Client: Which surface of the target does this nanobody cover? The target is a winged helix-turn-helix domain-containing protein from Enterobacteriaceae.

Target sequence: MDKKVILDCEKMTLSCDRESLRISESECNLLIAFHEGLFKKDDLIAWVWGRKGVVVSSASYYKLINQLRGSFEKVGLPPSAVLTRPKVGVMLSVSIES

Starting nanobody, numbered sequentially: QVQLVESGGGLVQPGRSLRLSCAASGYDVSNYFMAWYRQAPGKQRELVASILKSGLTQYADSVKGRFTISRDNGKNTVYLQMNSLKPEDTAVYYCNVHSPDYWGQGTQVTVSS

Consultant: A mostly helical patch, where the target's hydrophobic I32, L38, A46 and W47 lie among its charged E36, K40, D43 and R51. All structures and binding effects here are computed, with none measured in a laboratory.

Client: I'll give the binder's mutations, then the target residues they touch. We begin in CDR2 with S54→Y and T57→M. S54 hydrogen-bonds to E36 through backbone and side chain; T57 grazes W47.

Consultant: Predicted binding is much weaker, so the start remains our incumbent, the best design so far. No reliable pose emerges. Tyrosine may be too large for serine's bonding geometry, though either mutation could be responsible.

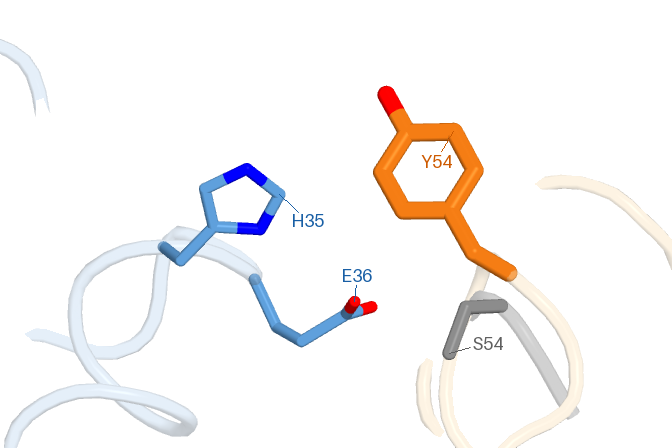
S54→Y near target H35 and E36, with the old side chain gray, the new one orange and target residues blue. Dashes in these pictures mark polar contacts in a single prediction; the text goes by what most predictions agree on, which may be fewer bonds.

Client: What about L56→F and, in CDR3, S99→P? L56 brushes I32, E36 and W47; S99 hydrogen-bonds to D43.

Consultant: Computed binding drops sharply, and the placement becomes uncertain. Proline lacks both the hydroxyl and the backbone NH that could bond to D43, while phenylalanine might crowd its neighbours.

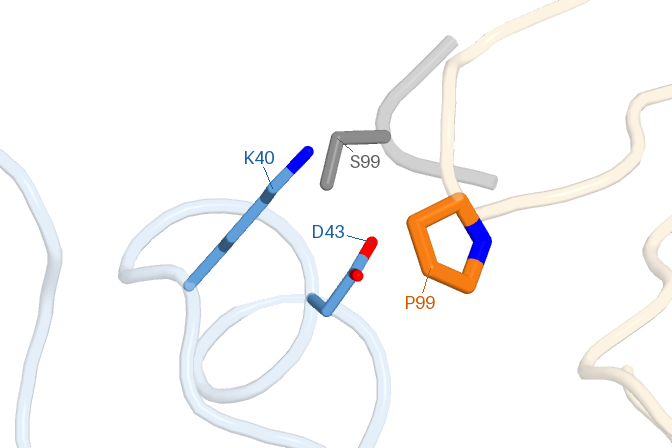
S99→P near target K40 and D43, overlaid on the earlier pose.

Client: And L56→M with T57→A, replacing those same light contacts around W47?

Consultant: Predicted binding is improved, making this the incumbent. M56 packs against target I32 and W47, while A57 still only grazes W47. Flexible methionine may fit this hydrophobic surface better than branched leucine, but its effect isn't isolated.

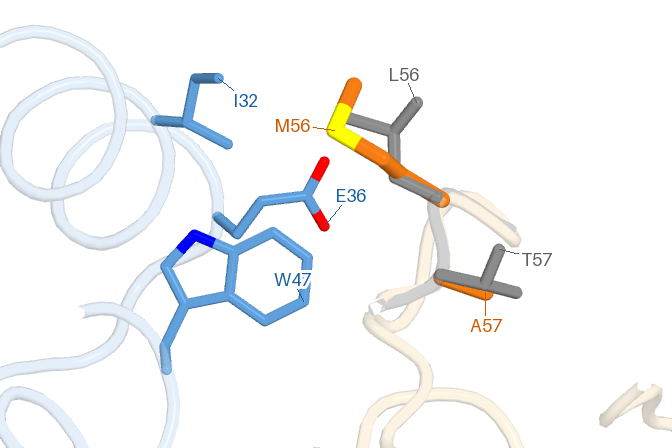
L56→M and T57→A beside target I32, E36 and W47.

Client: Next come K53→H and S54→R in CDR2. Both old residues hydrogen-bond to E36, and K53 also rests against it.

Consultant: That variant is far less likely to bind, by the model, and has no dependable pose. Arginine might seem to suit a glutamate, but its bulk could disrupt the close backbone approach.

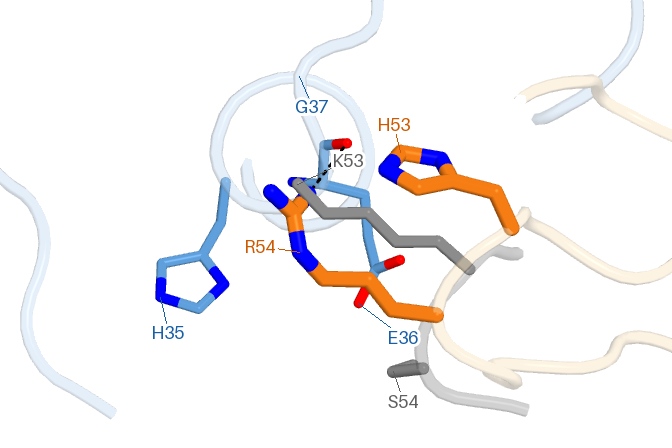
K53→H and S54→R beside target H35, E36 and G37.

Client: How about Y32→K in CDR1 and H98→G in CDR3? Y32 has no lasting contact; H98 packs against D43 and hydrogen-bonds to it.

Consultant: Computed binding goes up, and both mutations carry forward. K32 makes no steady contact, G98 only skims target K40 and D43, and binder Q58 loses its hydrogen bond to target N29. The contacts don't explain the gain; perhaps glycine relaxes the loop.

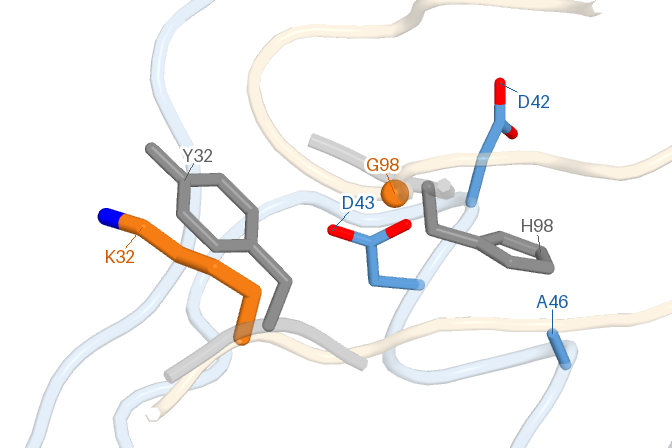
H98→G and Y32→K, with target D42, D43 and A46.

Client: Then M56→L and G98→D? M56 lies against I32 and W47, and G98 skims K40 and D43.

Consultant: Predicted binding is essentially unchanged, so the incumbent stays. L56 keeps only the W47 packing. Binder D98 and D101 form salt bridges with target K40, but D98 also sits near the negative D43. Gains and losses may cancel.

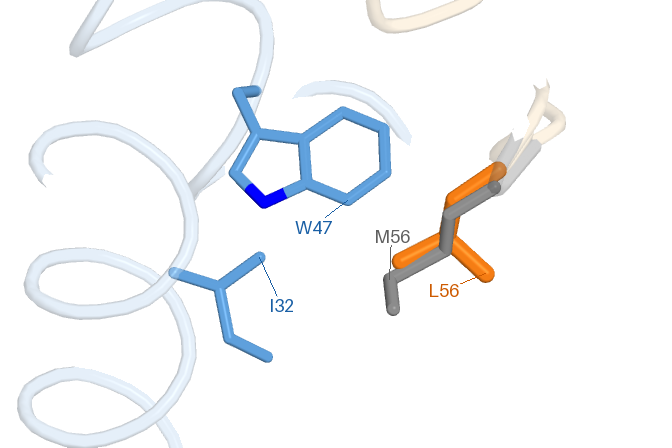
M56→L beside target I32 and W47.

Client: What of S50→T and Q58→E in CDR2? S50 lightly touches W47, and Q58 packs against it.

Consultant: The pair is far inferior by the score, with no trustworthy pose. Placing a charge against the tryptophan may be costly, though S50→T isn't ruled out.

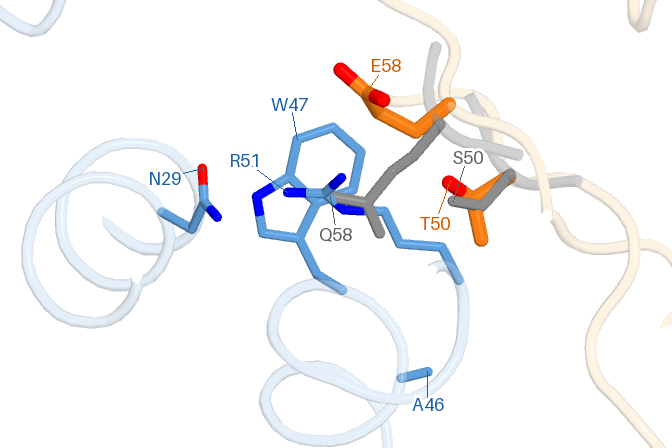
Q58→E and S50→T among target N29, A46, W47 and R51.

Client: Suppose Q58→P comes with G98→S, changing the residue on W47 and the one skimming K40 and D43?

Consultant: Predicted binding is greatly reduced, and the model can't settle on a complex. Proline could distort the binder's strand, or serine could restrict CDR3.

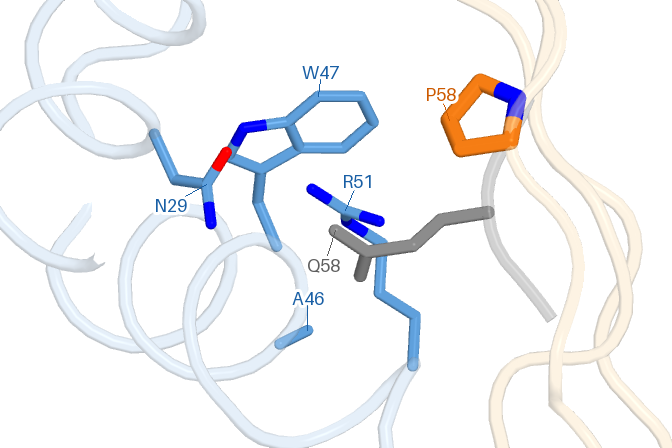
Q58→P among target N29, A46, W47 and R51.

Client: This round has Y59→F in CDR2 and S99→G. Y59 brushes R51; S99 now rests on K40.

Consultant: Predicted binding is stronger, and both join the incumbent. F59 still just brushes R51, whereas G99's backbone hydrogen-bonds to target K40 and D43. Glycine plausibly lets the main chain approach these charges, although F59 may contribute.

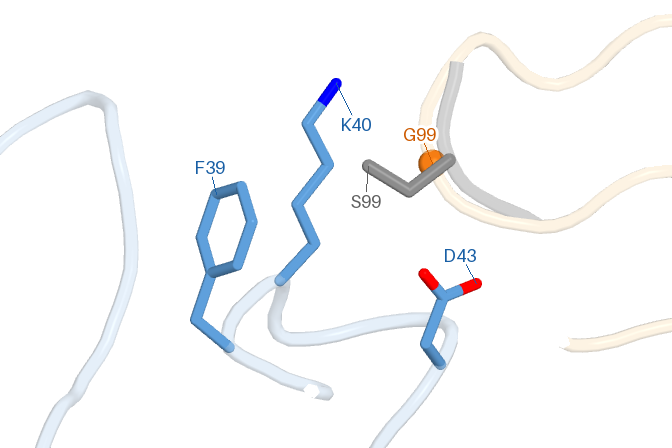
S99→G beside target F39, K40 and D43.

Client: And L52→F in CDR2 with G98→T? L52 nestles against E36, L38 and W47; G98 grazes D43.

Consultant: Computed binding falls steeply, leaving no credible pose. The ring may overfill leucine's niche, and branched threonine may strain CDR3.

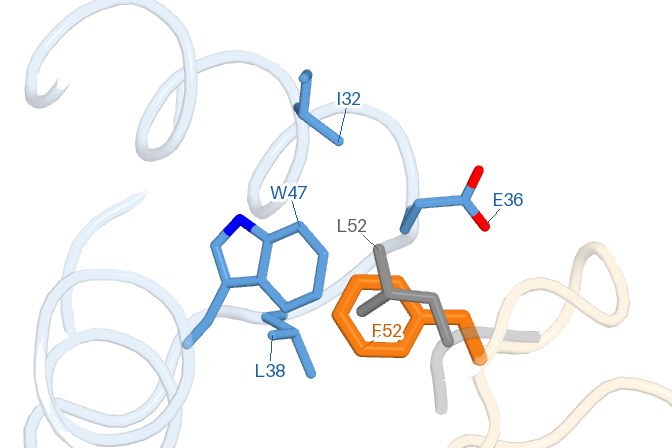
L52→F among target I32, E36, L38 and W47.

Client: What happens with K53→S and Q58→F? K53 lies along E36 and bonds to it through the backbone; Q58 leans on W47.

Consultant: By the model, binding is much less likely, and the arrangement is unresolved. Serine could forfeit lysine's packing, while phenylalanine may not fit beside W47.

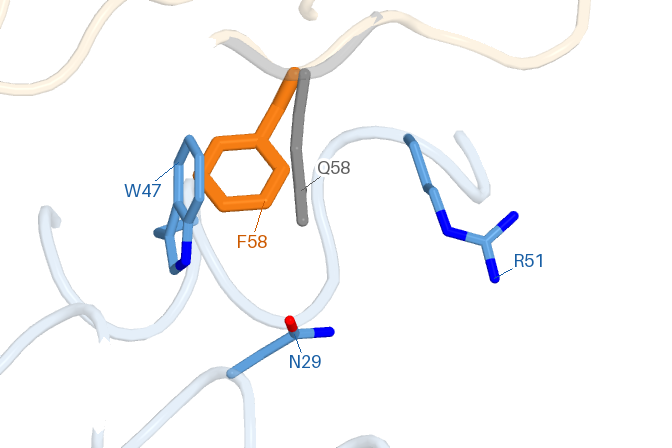
Q58→F near target N29, W47 and R51, overlaid on the earlier pose.

Client: Now F33→N in CDR1, plus S54→F. F33 covers L38, D43, A46 and W47; S54 bonds to E36.

Consultant: Predicted binding is far weaker, with no convincing placement. The pair likely sacrifices both broad hydrophobic packing and the serine hydroxyl's bond.

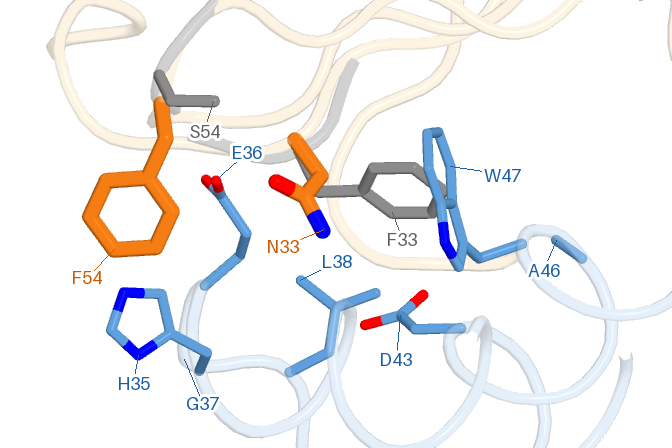
F33→N and S54→F near target E36, L38, D43, A46 and W47, overlaid on the earlier pose.

Client: How does L52→F fare with F59→Y? L52 contacts E36, L38 and W47, and F59 scarcely reaches R51.

Consultant: It is markedly inferior by the score, again without a reliable pose. Earlier incumbents accommodate Y59, so suspicion falls on the bulk of F52.

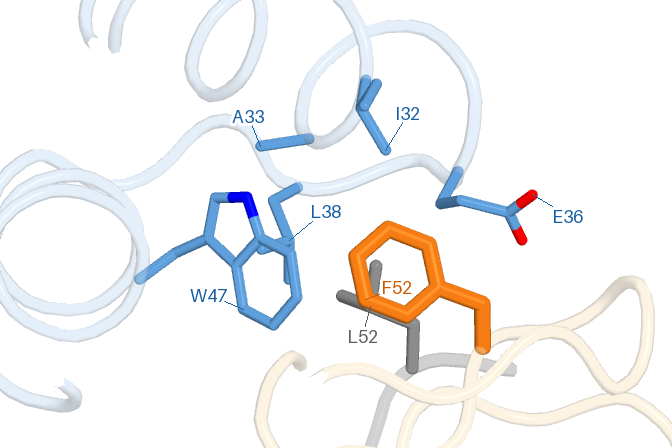
L52→F among target I32, A33, E36, L38 and W47.

Client: And Q58→I with P100→G in CDR3? Q58 sits on W47; P100 brushes K40.

Consultant: Computed binding goes down a long way. I58 still packs against W47, and G100 has no steady contact. Binder D101 gains a salt bridge to target K40, but G99 loses its backbone bond there. Proline may hold the loop in shape, though I58 could share the blame.

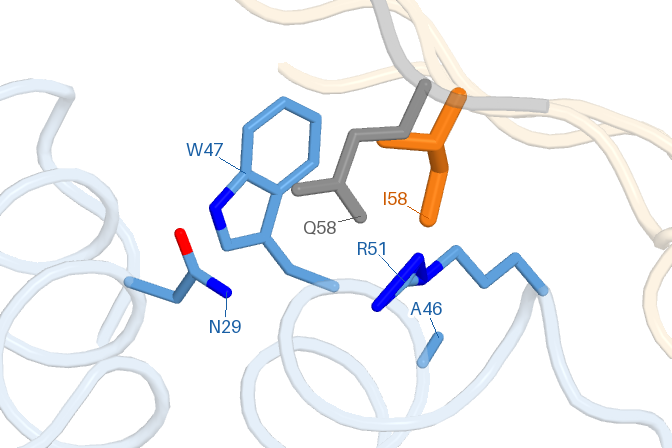
Q58→I among target N29, A46, W47 and R51.

Client: What about F33→T with S50→I? F33 spans L38, D43, A46 and W47, while S50 just reaches W47.

Consultant: Predicted binding is about level, and the incumbent stands. T33 merely grazes L38, but I50 now packs against A46 and W47. Isoleucine appears to cover some of the surface the ring vacates.

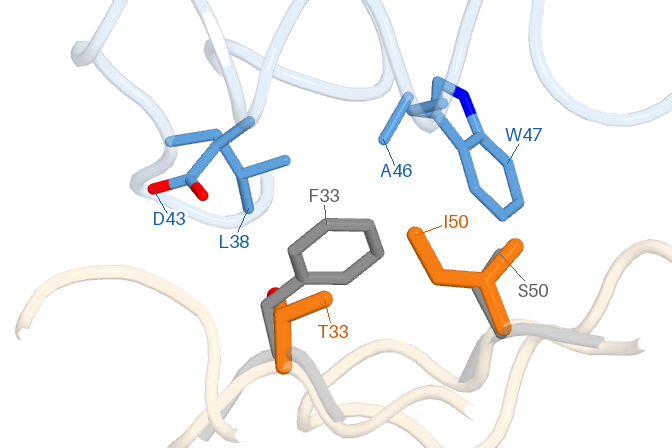
F33→T and S50→I beside target L38, D43, A46 and W47.

Client: How does a round with F33→V and L52→Y go? Both old residues press on L38 and W47, with F33 also covering D43 and A46, and L52 reaching E36.

Consultant: Predicted binding is much weaker, and no pose can be trusted. Valine probably leaves hydrophobic surface uncovered, while tyrosine, like phenylalanine, may be too bulky at 52.

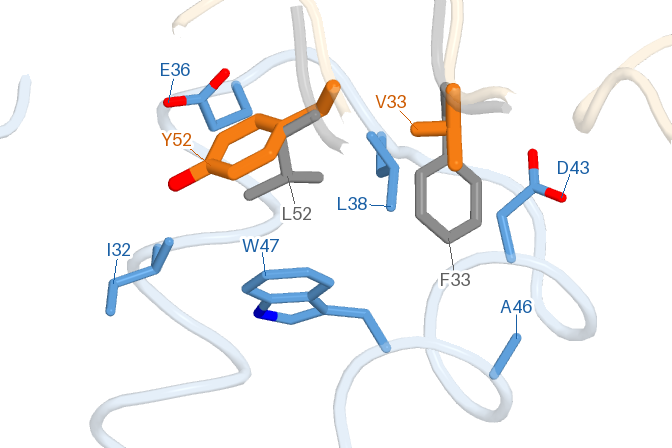
L52→Y and F33→V near target E36, L38, D43, A46 and W47, overlaid on the earlier pose.

Client: And F33→L with G98→A, altering that same broad contact and the light touch on D43?

Consultant: Predicted binding is substantially reduced. L33 retains only the W47 packing. Binder L47 gains contact with target R51, but L52 comes off target L38, and backbone bonds from binder D61 to R51 and G99 to K40 disappear. Such scattered changes suggest the whole binder shifts.

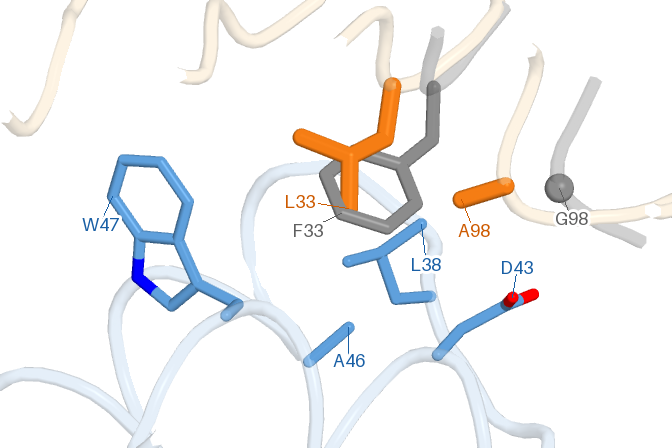
F33→L and G98→A beside target L38, D43, A46 and W47.

Client: Which design is best overall?

Consultant: The one carrying Y32→K, L56→M, T57→A, Y59→F, H98→G and S99→G. Its predicted binding is far stronger than the start's, and its interface is modelled with confidence.

Final nanobody: QVQLVESGGGLVQPGRSLRLSCAASGYDVSNKFMAWYRQAPGKQRELVASILKSGMAQFADSVKGRFTISRDNGKNTVYLQMNSLKPEDTAVYYCNVGGPDYWGQGTQVTVSS

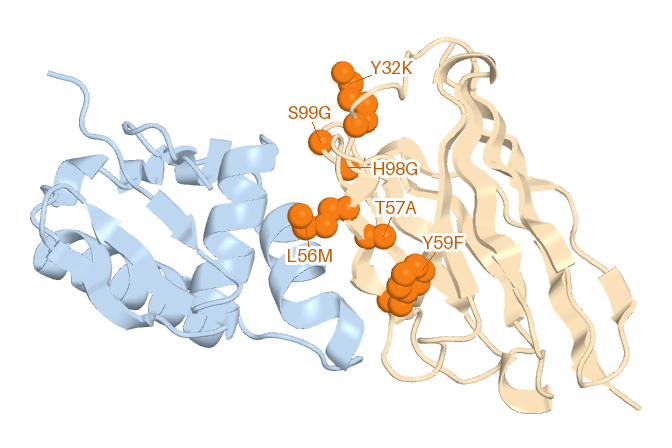
The final complex, with the target pale blue, the binder pale orange and side chains that differ from the start as orange spheres.

Client: So what does this target want from a binder?

Consultant: The predictions favor snug packing around target W47, supplied by the binder's aromatic F33, aliphatic L52, flexible M56 and uncharged Q58. Polar contacts border that core: binder K53 and S54 hydrogen-bond to target E36, and the framework's acidic D61 pairs with target R51. In CDR3, they favor glycines at 98 and 99 ahead of P100, with the backbone meeting target K40 and D43.

Mutations come in pairs, so individual blame is tentative. Still, the predictions argue against aromatic rings at 52, bulky residues at 54, replacing Q58, and shrinking F33 unless another side chain, such as isoleucine at 50, takes over its packing.